Side-chain swaps in a nanobody against a bacterial peptidyl-prolyl isomerase

The target is a bacterial peptidyl-prolyl cis-trans isomerase, an enzyme that speeds rotation about peptide bonds preceding proline.

Target sequence: MVTTDSGLQYQDSECGQGPEAASGDLVTVHYTGKLENGETFDSSVGGEPFTFPLGVGQAIPGWDEGVQGMSVGGKRTLTIPPELGYGVAGSPPVIPRNATLIFDIEVFEIQPG

Starting nanobody: EVQLVESGGGLVQPGGSLRLSCAASGFTFSQYFMSWVRQAPGKGLEWVATISRNSVFIDYVDSVKGRFTISRDNAKKSLYLQMNSLRAEDTAVYYCAAVRSPPLRSAGEIVYRGQGTLVTVSS

Here is the predicted structure of the unmutated complex.
């Protein structure tokens, strides 16, 4: 269990192999997102994987920080405090106000930027 | 060209049922959360229901819980709303909407919306 200076918490369950994800890369993942109460609010598992540009502000700050350094085959659980997620406002109806988010992430592909 | 085309609206008596459909084209349907929103005469837009990309998250406005069921078929690029036990206050134009999903910063924002299908519940 690692807590970063931003308050992001993460724990690797599997270390990947090869080059690490860095800002500017296109990263392809499967993920499952849960609220603190254990309710799943989103998952890519069972469908197409999700590809996003890392570190450019398209994803929430907790993802831009938390996916950095992962390698293909890596599995990481992020615990994202509200200030690194959707804040006090949330994103109703999916994300409630002031929510801590838990994401299980597995990296499948990294395309360098 | 992006299209969302709603169908299945009509006139129905209170207590009756309707099934709305929405056919999607021109975008990757399976990668969006989908919602039904409605607009009653002279009113603003009201969120009705949301379904996640693989249907793991489903939620409804309280006034329709237990009566409406949202579903999707990603292979057919289609969204559905089964409306049972209809009431006069359900009268509205119903819109199919694609919404931005987590983990994106602007989650919940409507990206595409159809032209709507009218549902009238009247004796």
């Amino acid at each position: 269990m690692v807590t970063t200076d931003s308050g992001l918490q993460y724990q690797d369950s599997e270390c990947g192999q090869g080059p690490e994800a860095a800002s500017g890369d296109l990263v392809t993942v499967h993920y499952t997102g849960k609220l603190e109460n254990g309710e799943t609010f989103d998952s890519s598992v069972g469908g197409e994987p999700f590809t996003f540009p890392l570190g450019v502000g398209q994803a929430i700050p907790g993802w831009d920080e938390g996916v950095q350094g992962m390698s293909v085959g890596g599995k990481r659980t992020l615990t994202i405090p509200p200030e690194l997620g959707y804040g006090v406002a949330g994103s109703p109806p999916v994300i409630p106000r002031n929510a801590t988010l838990i994401f299980d992430i597995e990296v499948f592909e990294i395309q360098p930027g | 060209e992006v299209q969302l085309v709603e169908s299945g609206g009509g006139l129905v008596q209170p207590g009756g049922s309707l099934r709305l459909s929405c056919a999607a084209s021109g975008f990757t349907f399976s990668q969006y959360f989908m919602s039904w929103v409605r607009q009653a005469p002279g009113k603003g837009l009201e969120w009705v229901a949301t379904i996640s990309r693989n249907s793991v998250f489903i939620d409804y406005v309280d006034s329709v819980k237990g009566r409406f069921t949202i579903s999707r078929d990603n292979a057919k690029k289609s969204l559905y709303l089964q409306m049972n036990s209809l009431r006069a206050e359900d009268t509205a134009v119903y819109y199919c909407a694609a919404v931005r999903s987590p983990p994106l910063r602007s989650a919940g924002e409507i990206v595409y919306r159809g032209q709507g299908t009218l549902v009238t519940v009247s004796s």

The site comprises an aromatic pocket (target Y31, F50, W63, Y86 and F103), the acidic D42, and surrounding loops that include the largely nonpolar P92 to I95. Numbering is sequential along each chain and follows no antibody scheme. All structures and binding outcomes here are computed predictions, not measurements. Each variant swaps nanobody residues in the working design, the best one so far.

In R53W+N54H+A107L, the original R53 bonds to target Y31 and D42, N54 to the backbone of target S43 and V45, and A107 contacts target Y86 and S91. The variant is predicted to impair binding greatly. No reliable pose emerges, though burying the acid D42 under tryptophan is one plausible cost.

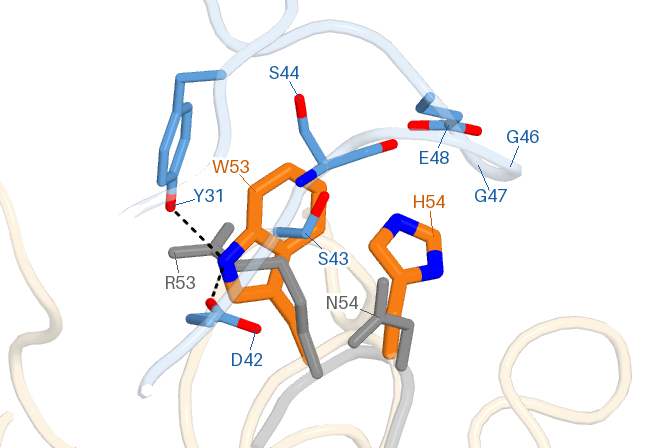
R53W and N54H near target Y31, D42 and S43, with old side chains gray, new ones orange and target residues blue. Throughout, dashed lines are the polar contacts of just the one model drawn; a bond that most other predictions lack is treated as absent in the text.

T28N+L104F+G108R changes L104, whose backbone bonds to target Y86, and two residues that graze target E48 and S91. By the model, it is less likely to bind. F104 reaches target F50 and Q58, and R108 target P92 and P93, but binder P103 loses contact with target Y31 and F103. The added bulk may unseat the CDR3 tip.

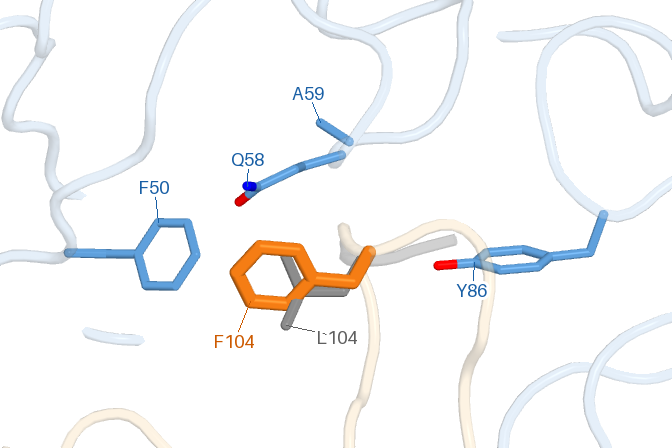
L104F beside target F50, Q58, A59 and Y86.

T50Q+V56I alters CDR2, where T50 brushes target P93 and V56 rests on target T40 and D42. Predicted binding is essentially unchanged, and neither swap is kept. Q50 settles against target P93 while I56 loses target D42, so the effects may cancel.

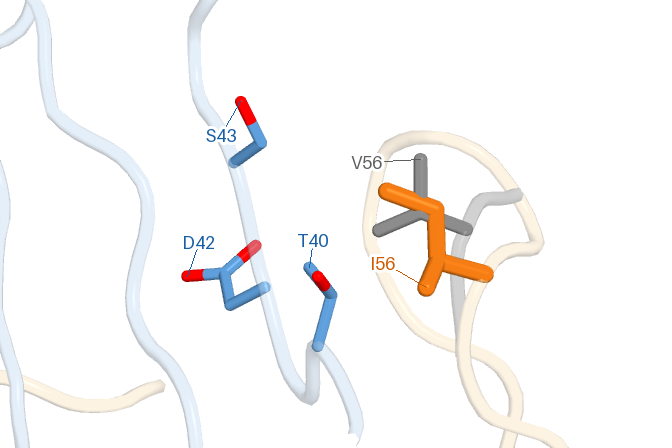
V56I near target T40, D42 and S43.

R53S+F57I+R105M replaces the salt bridge partner of target D42, a ring lying on target F41 and V94, and an arginine bonded to the target backbone from G57 to A59. The swaps are predicted to impair binding. S53 still hydrogen-bonds to target D42, I57 retains only F41, and M105 keeps a backbone bond to Q58 but makes no side-chain bonds. Any of these losses could contribute.

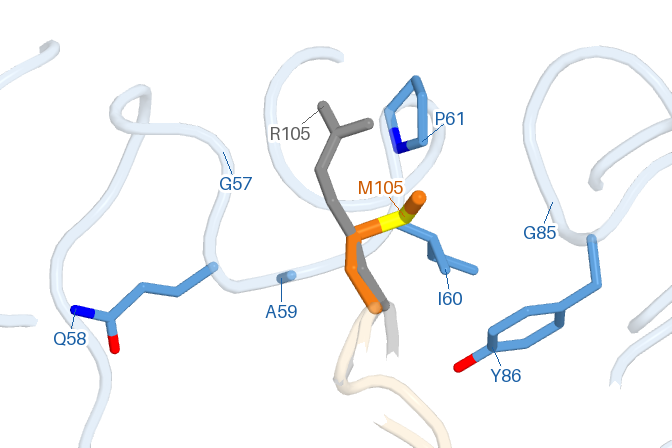
R105M along target G57 to P61.

F57Y+P102L changes that same ring and a CDR3 proline that contacts target Y31, F41 and I95. The model finds this variant far less likely to bind. It cannot be placed with confidence, so contacts do not reveal which swap is responsible.

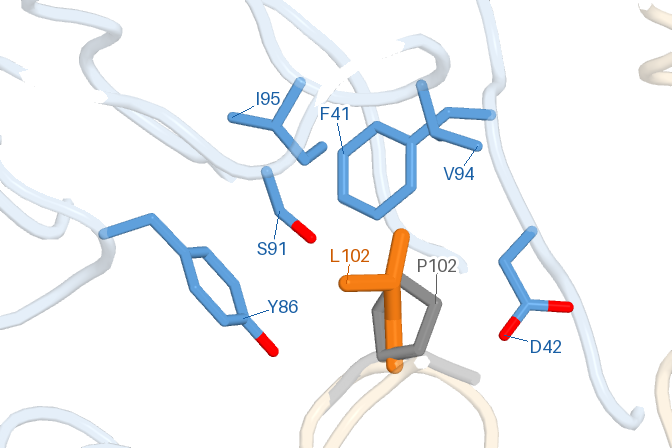
P102L among target F41, Y86, V94 and I95.

In N54I+P103M, the original asparagine bonds to the target backbone, while P103 fills the aromatic pocket and its backbone bonds to target I60 and Y86. Binding is predicted to suffer greatly, and no dependable pose results. Proline may suit this pocket because it resembles the enzyme's substrate, although the swap is not isolated.

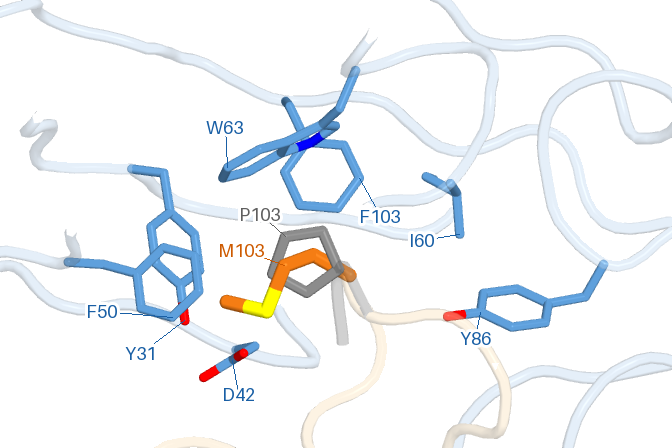
P103M amid target Y31, F50, W63 and F103.

T28K+L104M returns to T28, which skims target E48, and L104, bonded to target Y86. By the model, the variant is about as likely to bind, and the working design stands. K28 finds no stable partner, while M104 lies against target F50, Q58 and A59. Extra contacts alone seem insufficient here.

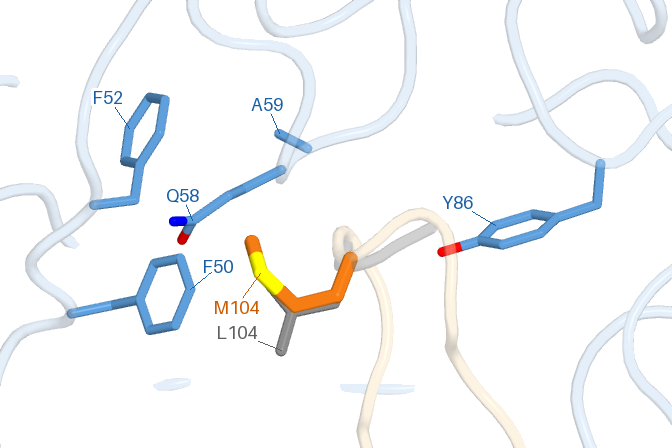
L104M beside target F50, Q58 and A59.

R53Y+P103V+R105L replaces the pocket proline and the arginines that hold target D42 and the G57 loop. Predicted binding is severely impaired. No trustworthy pose is found, perhaps because several anchors go at once.

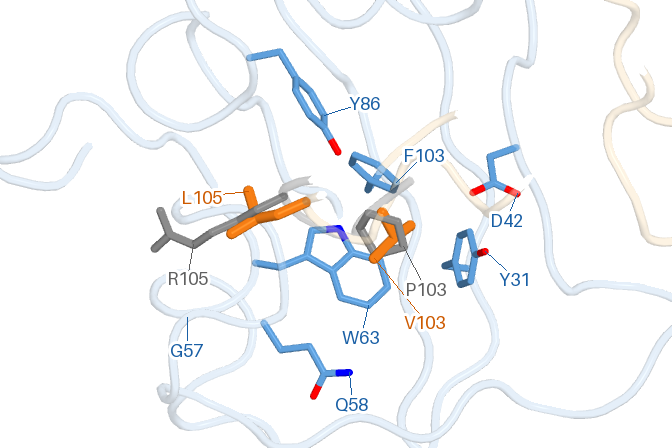
P103V and R105L with target G57, Q58, W63 and Y86.

N54R+V56Y+G108N acts at the rim, where N54 bonds to target S43 and V45, V56 covers target T40 and D42, and G108 grazes target S91. The variant is predicted to improve binding and becomes the working design. R54 runs along target S44 to G47, Y56 extends to target S43, and N108 bonds to the backbone of target P92. These gains apparently outweigh some pocket contacts lost by binder P102 and P103.

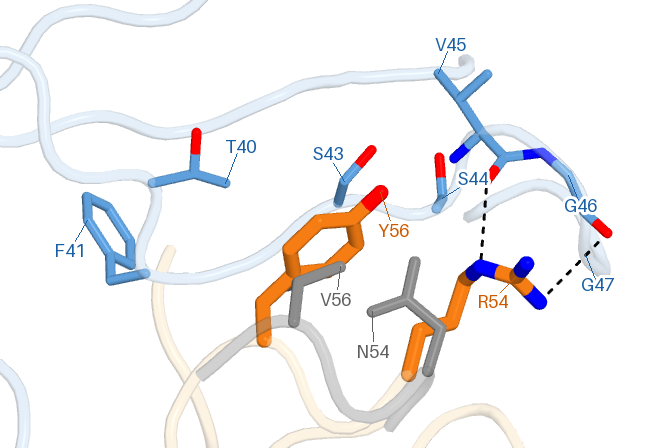
N54R and V56Y near target T40 and S43 to G47.

In T50Y+S101G+P102I, the first two residues scarcely reach target P93 and Y86, while P102 sits against target F41, Y86 and I95. The model rates the variant more likely to bind, and all three swaps are carried forward. Y50 covers target P93 and V94, and I102 adds V94 to the proline's partners. Fuller burial of this nonpolar loop is a likely reason, though no single swap can be credited.

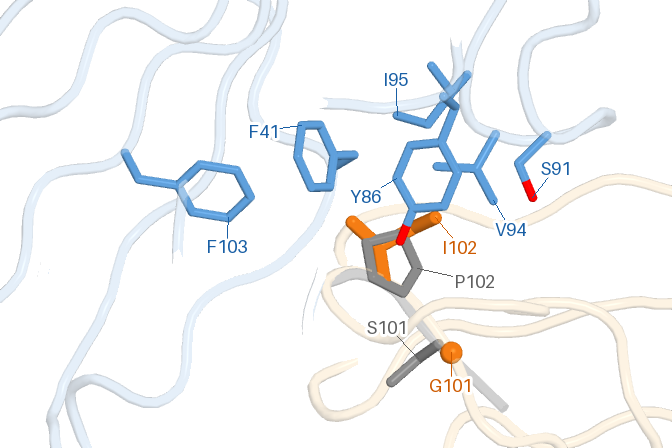
P102I and S101G near target F41, Y86, V94 and I95.

S52N+I102L changes a serine that bonds to the backbone of target F41 and touches D42, plus the isoleucine against target F41, Y86, V94 and I95. It is predicted to impair binding. N52 adds a bond to target D42 and L102 keeps the same partners, but binder Y56 loses target D42 and binder P103 loses target I60. The altered shapes may displace their neighbours.

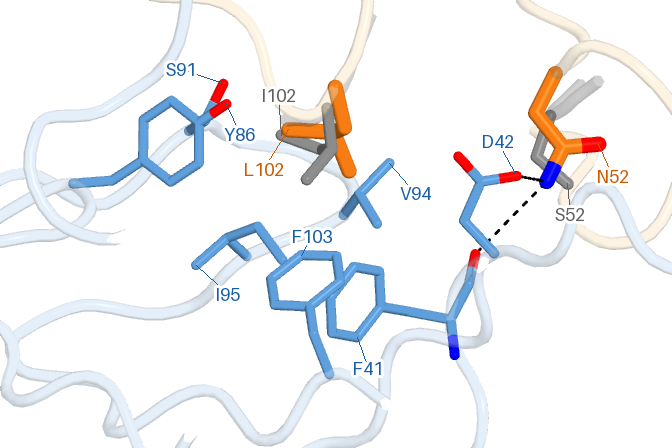
I102L and S52N with target F41, D42, Y86 and V94.

Q31N+F57Y+N108V replaces Q31, bonded to the backbone of target P49 and T51, F57, resting on target F41, P93 and V94, and N108, bonded to target P92. Binding is far less likely by the model, with no reliable pose. Both variants containing F57Y end this way, suggesting that the hydroxyl fits poorly, but neither tests it alone.

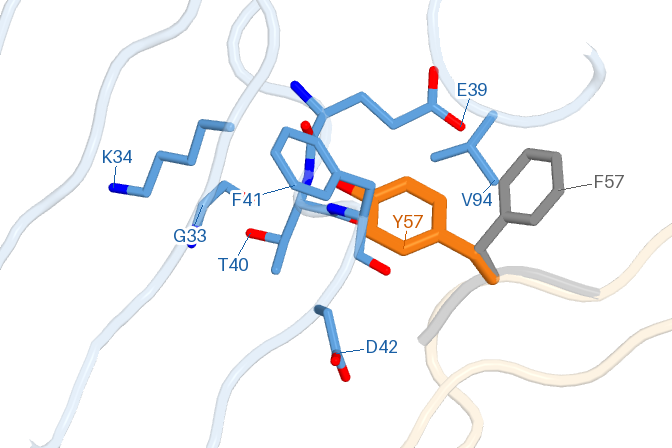
F57Y, laid onto the earlier design's pose, near target T40, F41 and V94.

R54I+Y56S+F57D alters the CDR2 residues covering target T40 to G46, P93 and V94. A large loss of binding is predicted. I54 touches the target loop without hydrogen bonds, S56 only bonds to target S43, and D57 keeps only target F41. Removing two rings and setting a charge beside nonpolar surface is probably costly.

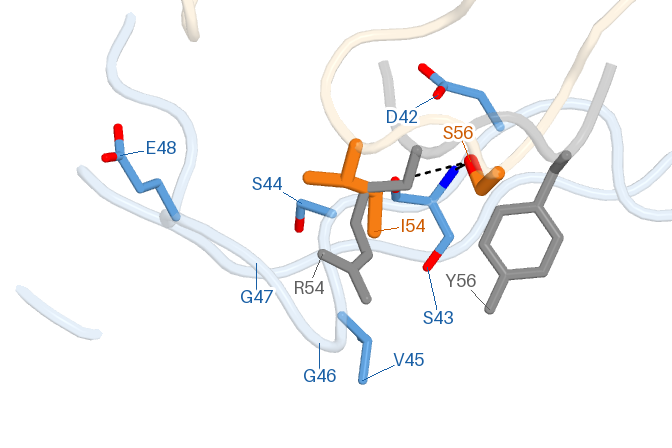
R54I and Y56S along target D42 to E48.

In T28I+R53G+R100Y, the original T28 skims target E48, R53 engages target Y31, D42 and F50, and R100 bonds to the backbone of target Q58. The model makes this variant much less likely to bind. I28 remains peripheral, G53 hardly reaches target D42 and Y100 has no stable partner, so the missing arginines are the likely cause.

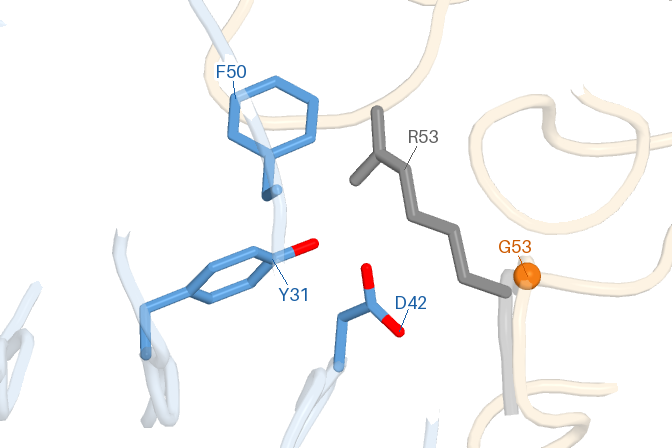
R53G beside target Y31, D42 and F50.

Q31M+R54Q exchanges two side chains that bond to the target backbone, Q31 at P49 and T51 and R54 at V45. The pair is predicted to improve binding and enters the working design. M31 keeps only its contact with target F50, while Q54 shifts to target G47 and E48, bonding to the latter's backbone. That fit may compensate for binder R53 losing its salt bridge to target D42.

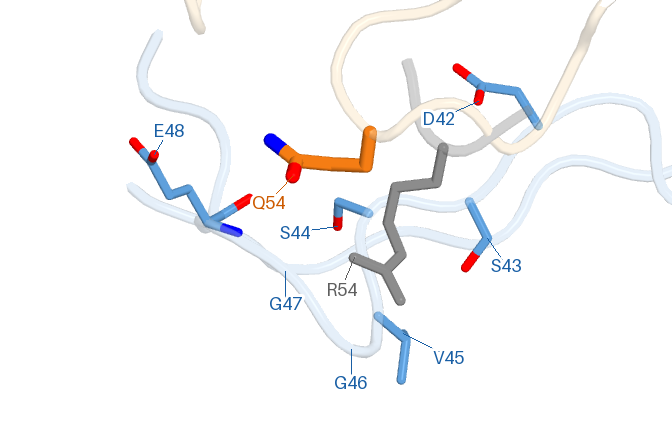
R54Q along target D42 to E48.

M31Q reverts the methionine lying against target F50. By the model, the variant is more likely to bind, and it is kept. Q31 retains that contact and recovers its bonds to the backbone of target P49 and T51, which probably explains the gain. The preceding improvement can therefore be assigned to R54Q.

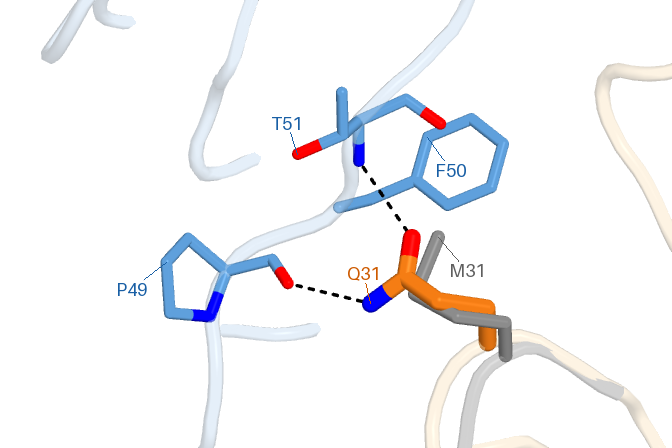
M31Q beside target P49, F50 and T51.

Q31R+L104F replaces that bonded glutamine and a leucine now resting on target F50 and A59. It is predicted to impair binding. R31 holds only target T51, while F104 touches target F50, F52 and Q58. Either swap may be at fault, since glutamine's bond to target P49 is gone and L104F also appears in an earlier setback.

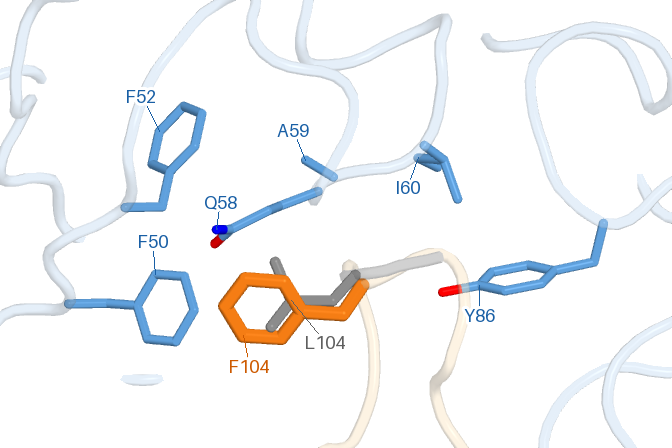
L104F among target F50, F52, Q58 and A59.

The best design overall is the one produced by M31Q. It differs from the start by T50Y+N54Q+V56Y+S101G+P102I+G108N and is far more likely to bind by the model, with a confidently predicted interface.

Final sequence: EVQLVESGGGLVQPGGSLRLSCAASGFTFSQYFMSWVRQAPGKGLEWVAYISRQSYFIDYVDSVKGRFTISRDNAKKSLYLQMNSLRAEDTAVYYCAAVRGIPLRSANEIVYRGQGTLVTVSS

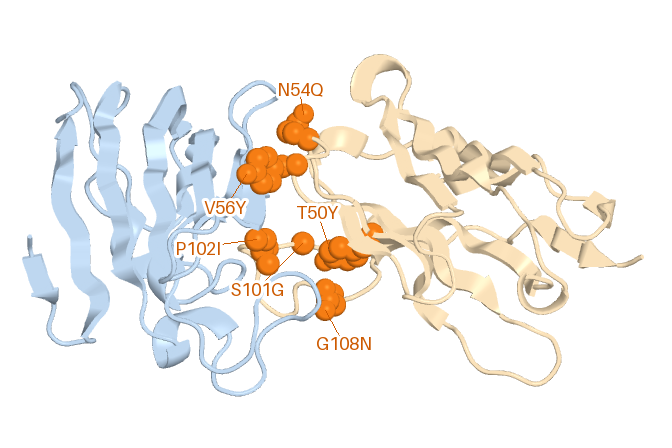
The final complex, with the target pale blue, the binder pale orange and side chains that differ from the start as orange spheres.

Against this target, the predictions favor a CDR3 that seats P103 in the aromatic pocket, flanked by isoleucine at 102 and leucine or methionine at 104, with R100 and R105 bonding to the backbone around target Q58. They favor aromatic cover around the pocket, from binder Y50 and F57 over target P93 and V94 and from binder Y56 over target T40 to S43. Amides at binder 31, 54 and 108 suit the exposed target backbone, with the clearest evidence for the two glutamines, and binder R53 holds target Y31 and F50 even without its salt bridge.

The predictions argue against replacing binder P103, R53 or R105, adding a hydroxyl or charge at 57, or placing leucine at 102 or phenylalanine at 104. Each of these cautions rests on swaps made in combination.